Designing a nanobody against ribonuclease P protein component 1

Let us begin with the surface the binder covers: helical segments near both ends of the target chain, a stretch of strand, and the loops beside them. It mixes charged and hydrophobic side chains, and it belongs to ribonuclease P protein component 1 from the DPANN group.

Here is the target: MKHKLSDVLKHEFVGREIEIISCTNPSLVGKKGVVVDETKNTFTIDEKGTFKKVLKSHIIFRTKFQGKVLEIDGKELVFRPEDRIKRR

And here is the starting nanobody: QVQLQESGGGLVQAGGSLRLSCAASGRTSSIVDMGWFRQAPGKEREFVAAIDLETGSTYDADSVKGRFAISRDNAKNTVYLQMNSLKPEDTAVYYCAALTILPRGGIIVLKVYWGQGTQVTVSS

All the structures and binding effects we discuss come from computational prediction, not from experiments. Numbering runs sequentially along each chain and follows no antibody scheme. Each variant is made from the best design so far, the incumbent, and compared with it.

1. We begin in CDR3 with G106N, and predicted affinity rises sharply. The starting nanobody cannot be placed reliably on the target, whereas this one can, although N106 only grazes target V69. So light a contact hardly explains the gain; perhaps replacing a flexible glycine restricts the loop to a useful shape. This variant becomes the incumbent.

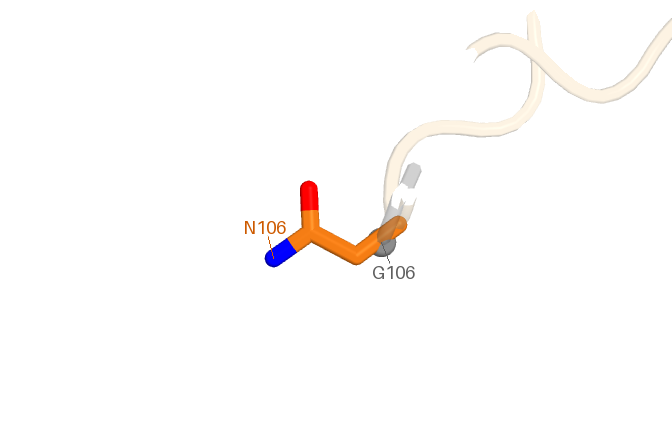
G106N is shown with no target residue near enough to draw; close-ups use gray for the old side chain, orange for the new and blue for the target. Dashes in these pictures mark polar contacts in a single prediction; only those that persist from model to model count as bonds in the text.

2. Next comes L99Q, also in CDR3, which is favored by the calculation. Glutamine lies against target L9 and F79 just as leucine does, while binder D52 loses a salt bridge to target K4. These contacts do not explain the improvement. We keep Q99.

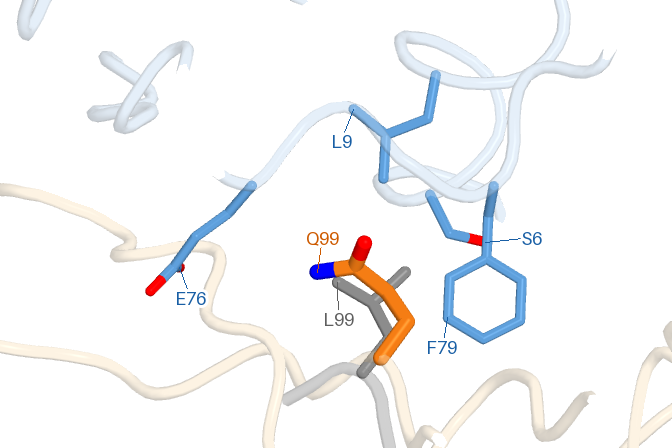
L99Q is shown with target S6, L9, E76 and F79.

3. With Y59D in CDR2, the modelled interaction gets much weaker. Neither side chain holds a steady contact with the target, so the cause is unclear. The aromatic ring may support the nanobody's own binding surface in a way a small acid cannot. Y59 stays.

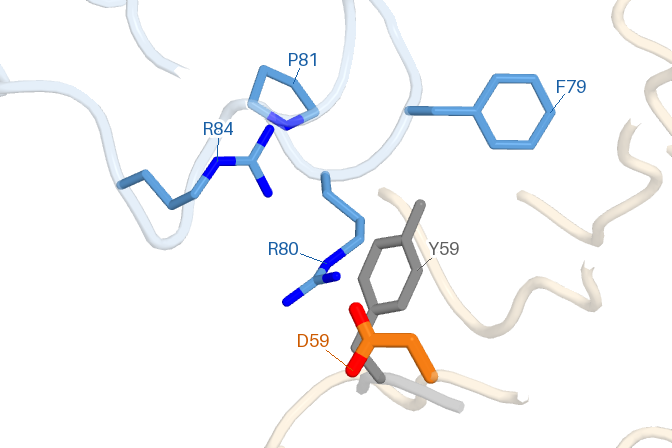
Y59D appears with target F79, R80, P81 and R84.

4. Back in CDR3, V109R lowers predicted affinity. Valine scarcely reaches target E71, while arginine rests against it and forms a salt bridge. Binder R104, however, loses its own bridge to E71 and moves away from the like-charged target R62. One bridge may simply replace another. The variant is dropped even though binder D52 regains target K4 and binder I108 picks up target K68.

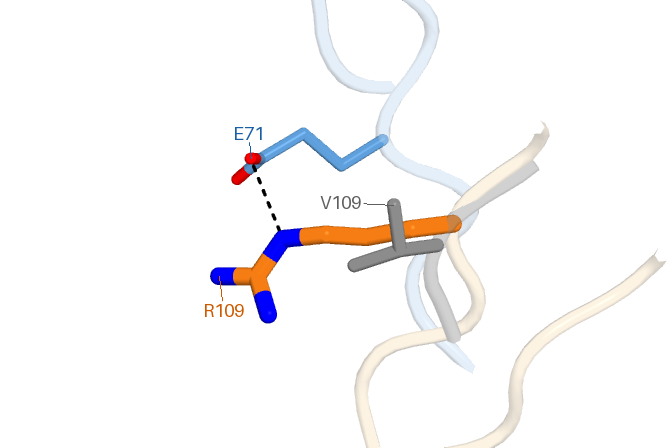
V109R is drawn beside target E71.

5. D52S, in CDR2, is disfavored by the calculation. The aspartate forms a salt bridge with target K10, and the shorter, neutral serine finds no lasting partner. Losing that charge pair is the likely cost, and D52 is retained.

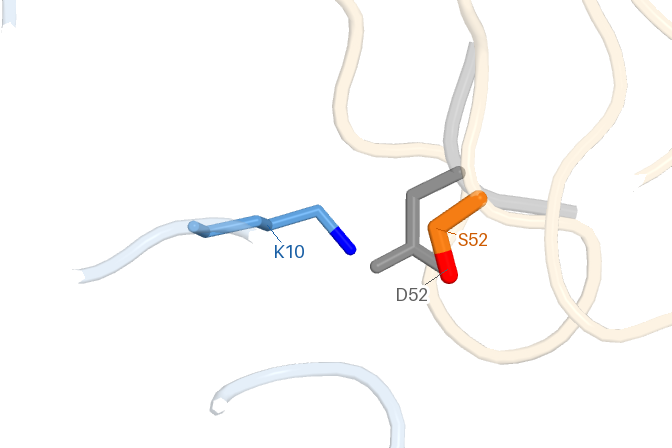
D52S is shown with target K10.

6. Now we take a pair in CDR3, R104Y/V112T, and predicted affinity falls steeply. In the incumbent, R104 bridges to target E71 near target R62. V112 nestles against target E76, V78 and F79, with a backbone hydrogen bond to E76. The variant has no reliable binding arrangement. Either the missing charge or a hydroxyl in a largely hydrophobic spot could be responsible, and neither mutation is kept.

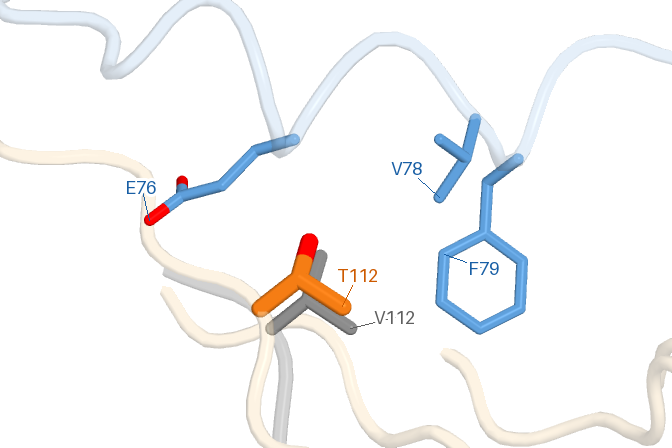
V112T appears with target E76, V78 and F79.

7. Predicted affinity is much lower with I107Y in CDR3. Isoleucine lies across target R62, V69 and E71. Tyrosine keeps R62 and V69 and adds a hydrogen bond to R62, but it lets go of E71, while binder I108 gains contact with target K68. The bulky ring may sit poorly along this strand, despite the hydrogen bond. The incumbent stands.

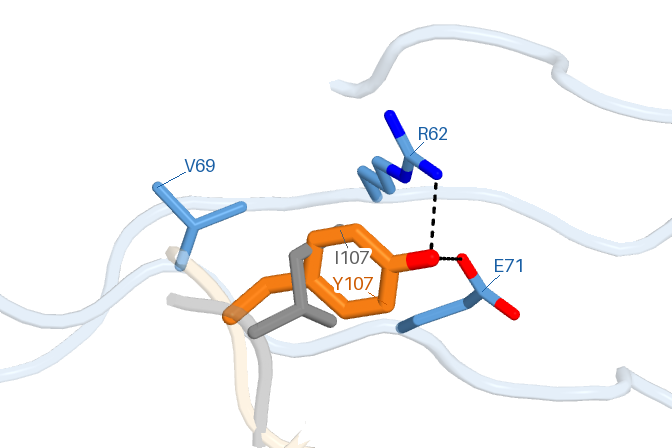
I107Y is drawn with target R62, V69 and E71.

8. Moving to CDR1, V32L makes the modelled interaction stronger. Valine only brushes target S6, whereas the longer leucine reaches target L5, plausibly a better hydrophobic fit. Other contacts shift as well: binder D52 gains a hydrogen bond to target S6, binder I108 meets target K68, and binder L110 trades target L70 for E76. Binder I107 leaves target R62, and binder K111 loses its salt bridge to target E76. We carry L32 forward.

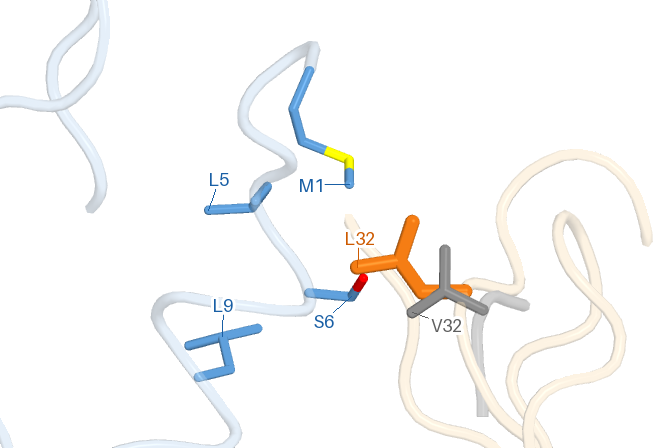
V32L is shown with target M1, L5, S6 and L9.

9. L110R, in CDR3, is strongly disfavored by the calculation. Leucine sits against target L9, I72 and E76, and its backbone hydrogen-bonds to that of target E71. With arginine, the complex is no longer predicted with confidence. This mostly hydrophobic site probably cannot accommodate a long, charged side chain, and the variant is discarded.

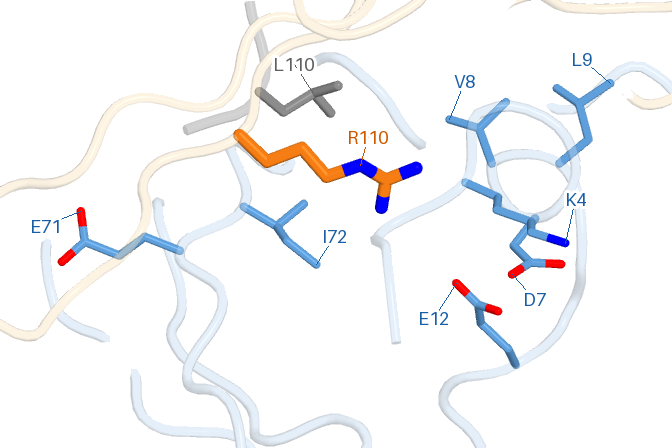
L110R appears among target K4, D7, V8, L9, E12, E71 and I72.

10. With D33Q in CDR1, predicted affinity falls. Aspartate touches target F79 and forms a salt bridge with target K10. Glutamine touches both but has no charge to offer. As at binder position 52, this suggests that an acid near K10 is useful. D33 stays.

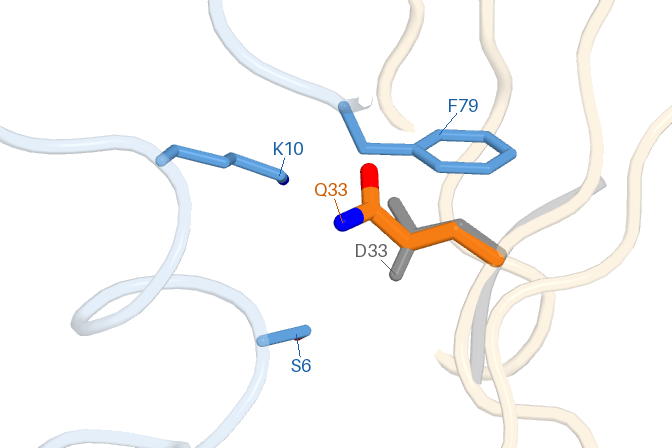
D33Q is drawn with target S6, K10 and F79.

11. For I107K in CDR3, the modelled interaction gets weaker. Lysine keeps the contact with target V69 and turns the packing against target E71 into a salt bridge, but it also puts a positive charge beside target R62. That repulsion may offset the gain, and framework E44 on the binder also loses its bridge to target K40. We retain isoleucine.

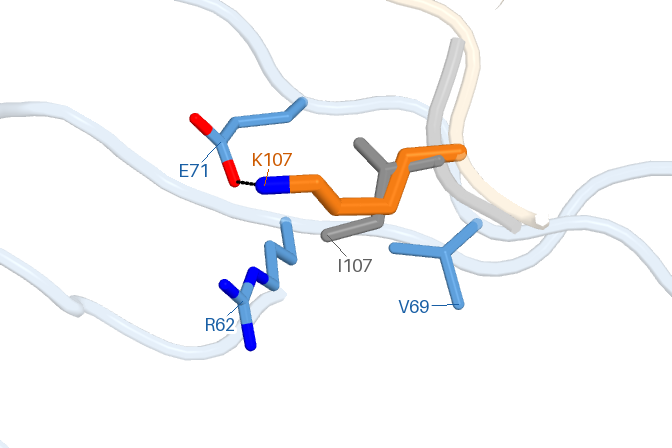
I107K is shown with target R62, V69 and E71.

12. G35M/Q99Y alters CDR1 and CDR3 together, and predicted affinity is far lower. Methionine, like glycine, only skims target F79. Tyrosine keeps glutamine's contacts with target L9 and F79, and reaches target E76 and R80, hydrogen-bonding to their backbones. Yet binder L32 comes off target L5, and binder D33 and A50 come off F79. Added bulk may push these neighbors away, though we cannot blame either mutation alone. Both are dropped.

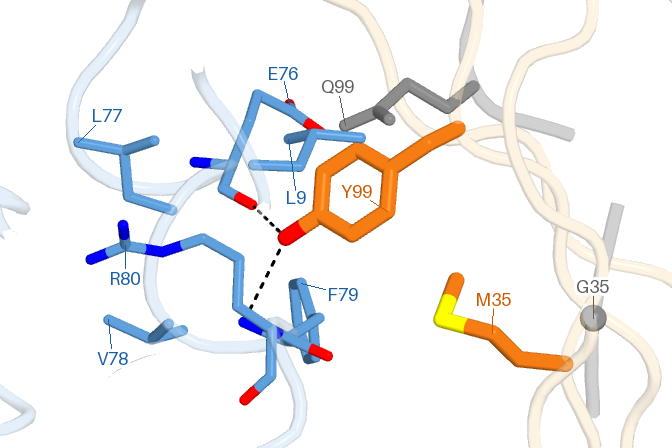
G35M/Q99Y appears with target L9, E76, L77, V78, F79 and R80.

13. T55S, in CDR2, leaves predicted affinity essentially unchanged. Threonine makes only glancing contact with target K4, and serine has no steady contact, so the methyl group seems to matter little here. The incumbent keeps T55.

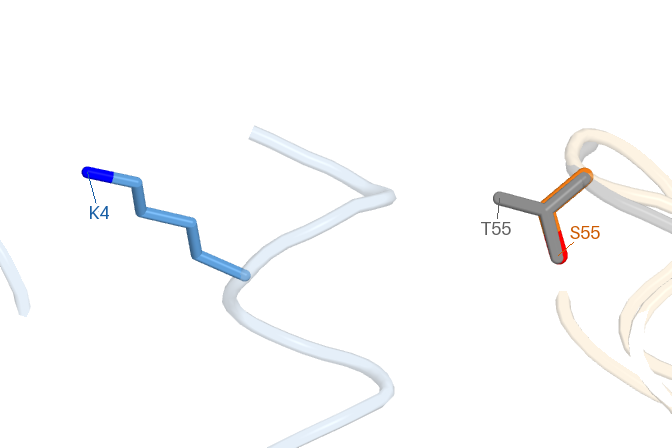
T55S is drawn near target K4.

14. The calculation is about indifferent to I108L in CDR3. Leucine gives up contact with target L70, but it preserves the packing against target K68 and the main-chain hydrogen bonds to target V69 and E71. Backbone pairing may count for more here than the exact branching of the side chain. I108 remains.

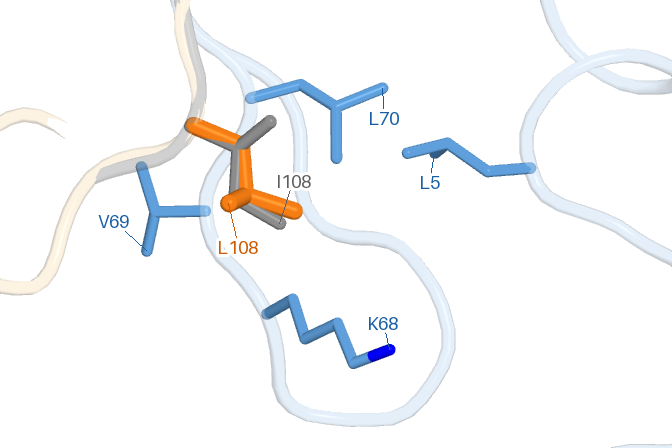
I108L is shown with target L5, K68, V69 and L70.

15. Q99L restores the original CDR3 residue, and predicted affinity falls. Leucine keeps target L9 and F79 and adds S6, while binder D52, I107 and I108 gain packing with target K4, R62 and L5, respectively. In exchange, binder L32, D52 and L110 lose their respective contacts with target L5, S6 and E76. Glutamine is thus preferred in both backgrounds, possibly for how it positions its neighbors, and it stays.

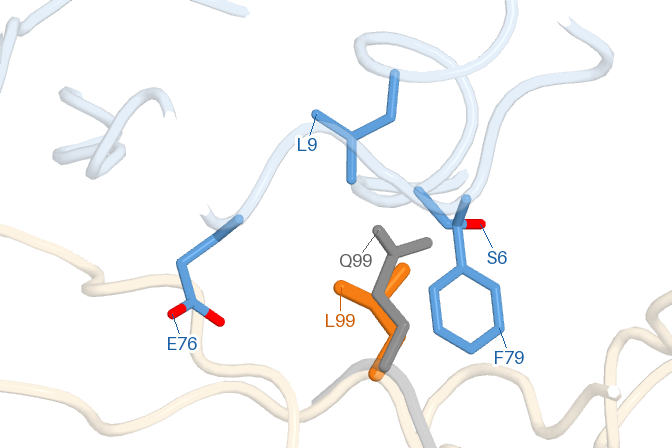
Q99L appears with target S6, L9, E76 and F79.

16. With V109R/L110I in CDR3, the modelled interaction gets stronger. Where valine only grazes target E71, arginine lies against it and forms a salt bridge, although it is close to target R62. Isoleucine keeps target L9 but gives up leucine's contacts with target I72 and E76 and the backbone bond to E71. Binder D52 also loses its hydrogen bond to target S6, and binder I107 leaves target V69. The contacts do not readily explain the gain. V109R alone is disfavored in an earlier incumbent and L110I is never tried alone, so the credit goes to the pair, and we keep both.

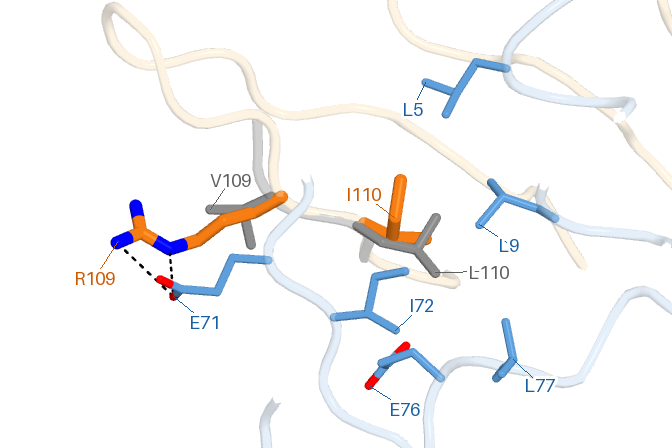
V109R/L110I is drawn with target L5, L9, E71, I72, E76 and L77.

The best design overall is V32L/L99Q/G106N/V109R/L110I, with a confidently modelled interface and far higher predicted affinity than the start. Its sequence is: QVQLQESGGGLVQAGGSLRLSCAASGRTSSILDMGWFRQAPGKEREFVAAIDLETGSTYDADSVKGRFAISRDNAKNTVYLQMNSLKPEDTAVYYCAAQTILPRGNIIRIKVYWGQGTQVTVSS

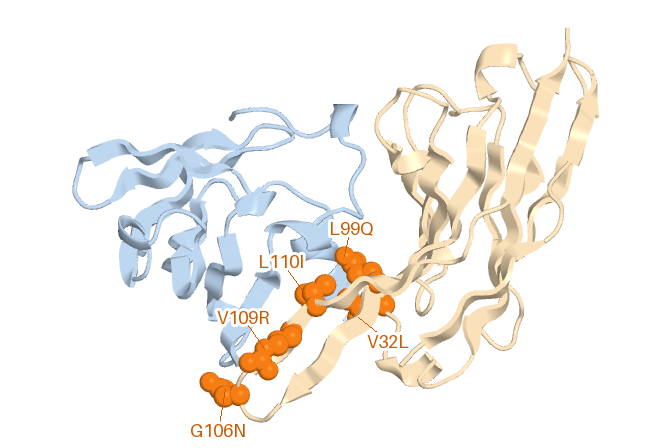
The whole final complex has the target in pale blue and the binder in pale orange, with orange spheres for side chains that differ from the start.

So what does this target want? The predictions favor a CDR3 that runs along the target strand, with the backbones of binder N106 and I108 bonded to target V69, and that of I108 also to E71. They prefer asparagine to glycine at binder position 106 and isoleucine to tyrosine or lysine at 107, and they accept isoleucine or leucine at 108. Arginine at 109, facing target E71, is favored only in the variant that also has isoleucine at 110.

The predictions also favor moderately sized side chains on the hydrophobic patches. Binder L32 covers target L5, binder I110 covers L9, and binder V112 joins framework F37 over target V78 and F79. At binder position 99, against target L9 and F79, glutamine is preferred to leucine. Tyrosine is worth keeping at 59, where it ends up against target K10 and P81. So are the aspartates at 33 and 52, although their salt bridges to K10 are absent from the final model.

What the predictions discourage is arginine at binder position 110, a bulky ring at 107, an acid at 59, and the pairs G35M/Q99Y and R104Y/V112T. On this surface, a new hydrogen bond or salt bridge has to be weighed against the contacts it displaces.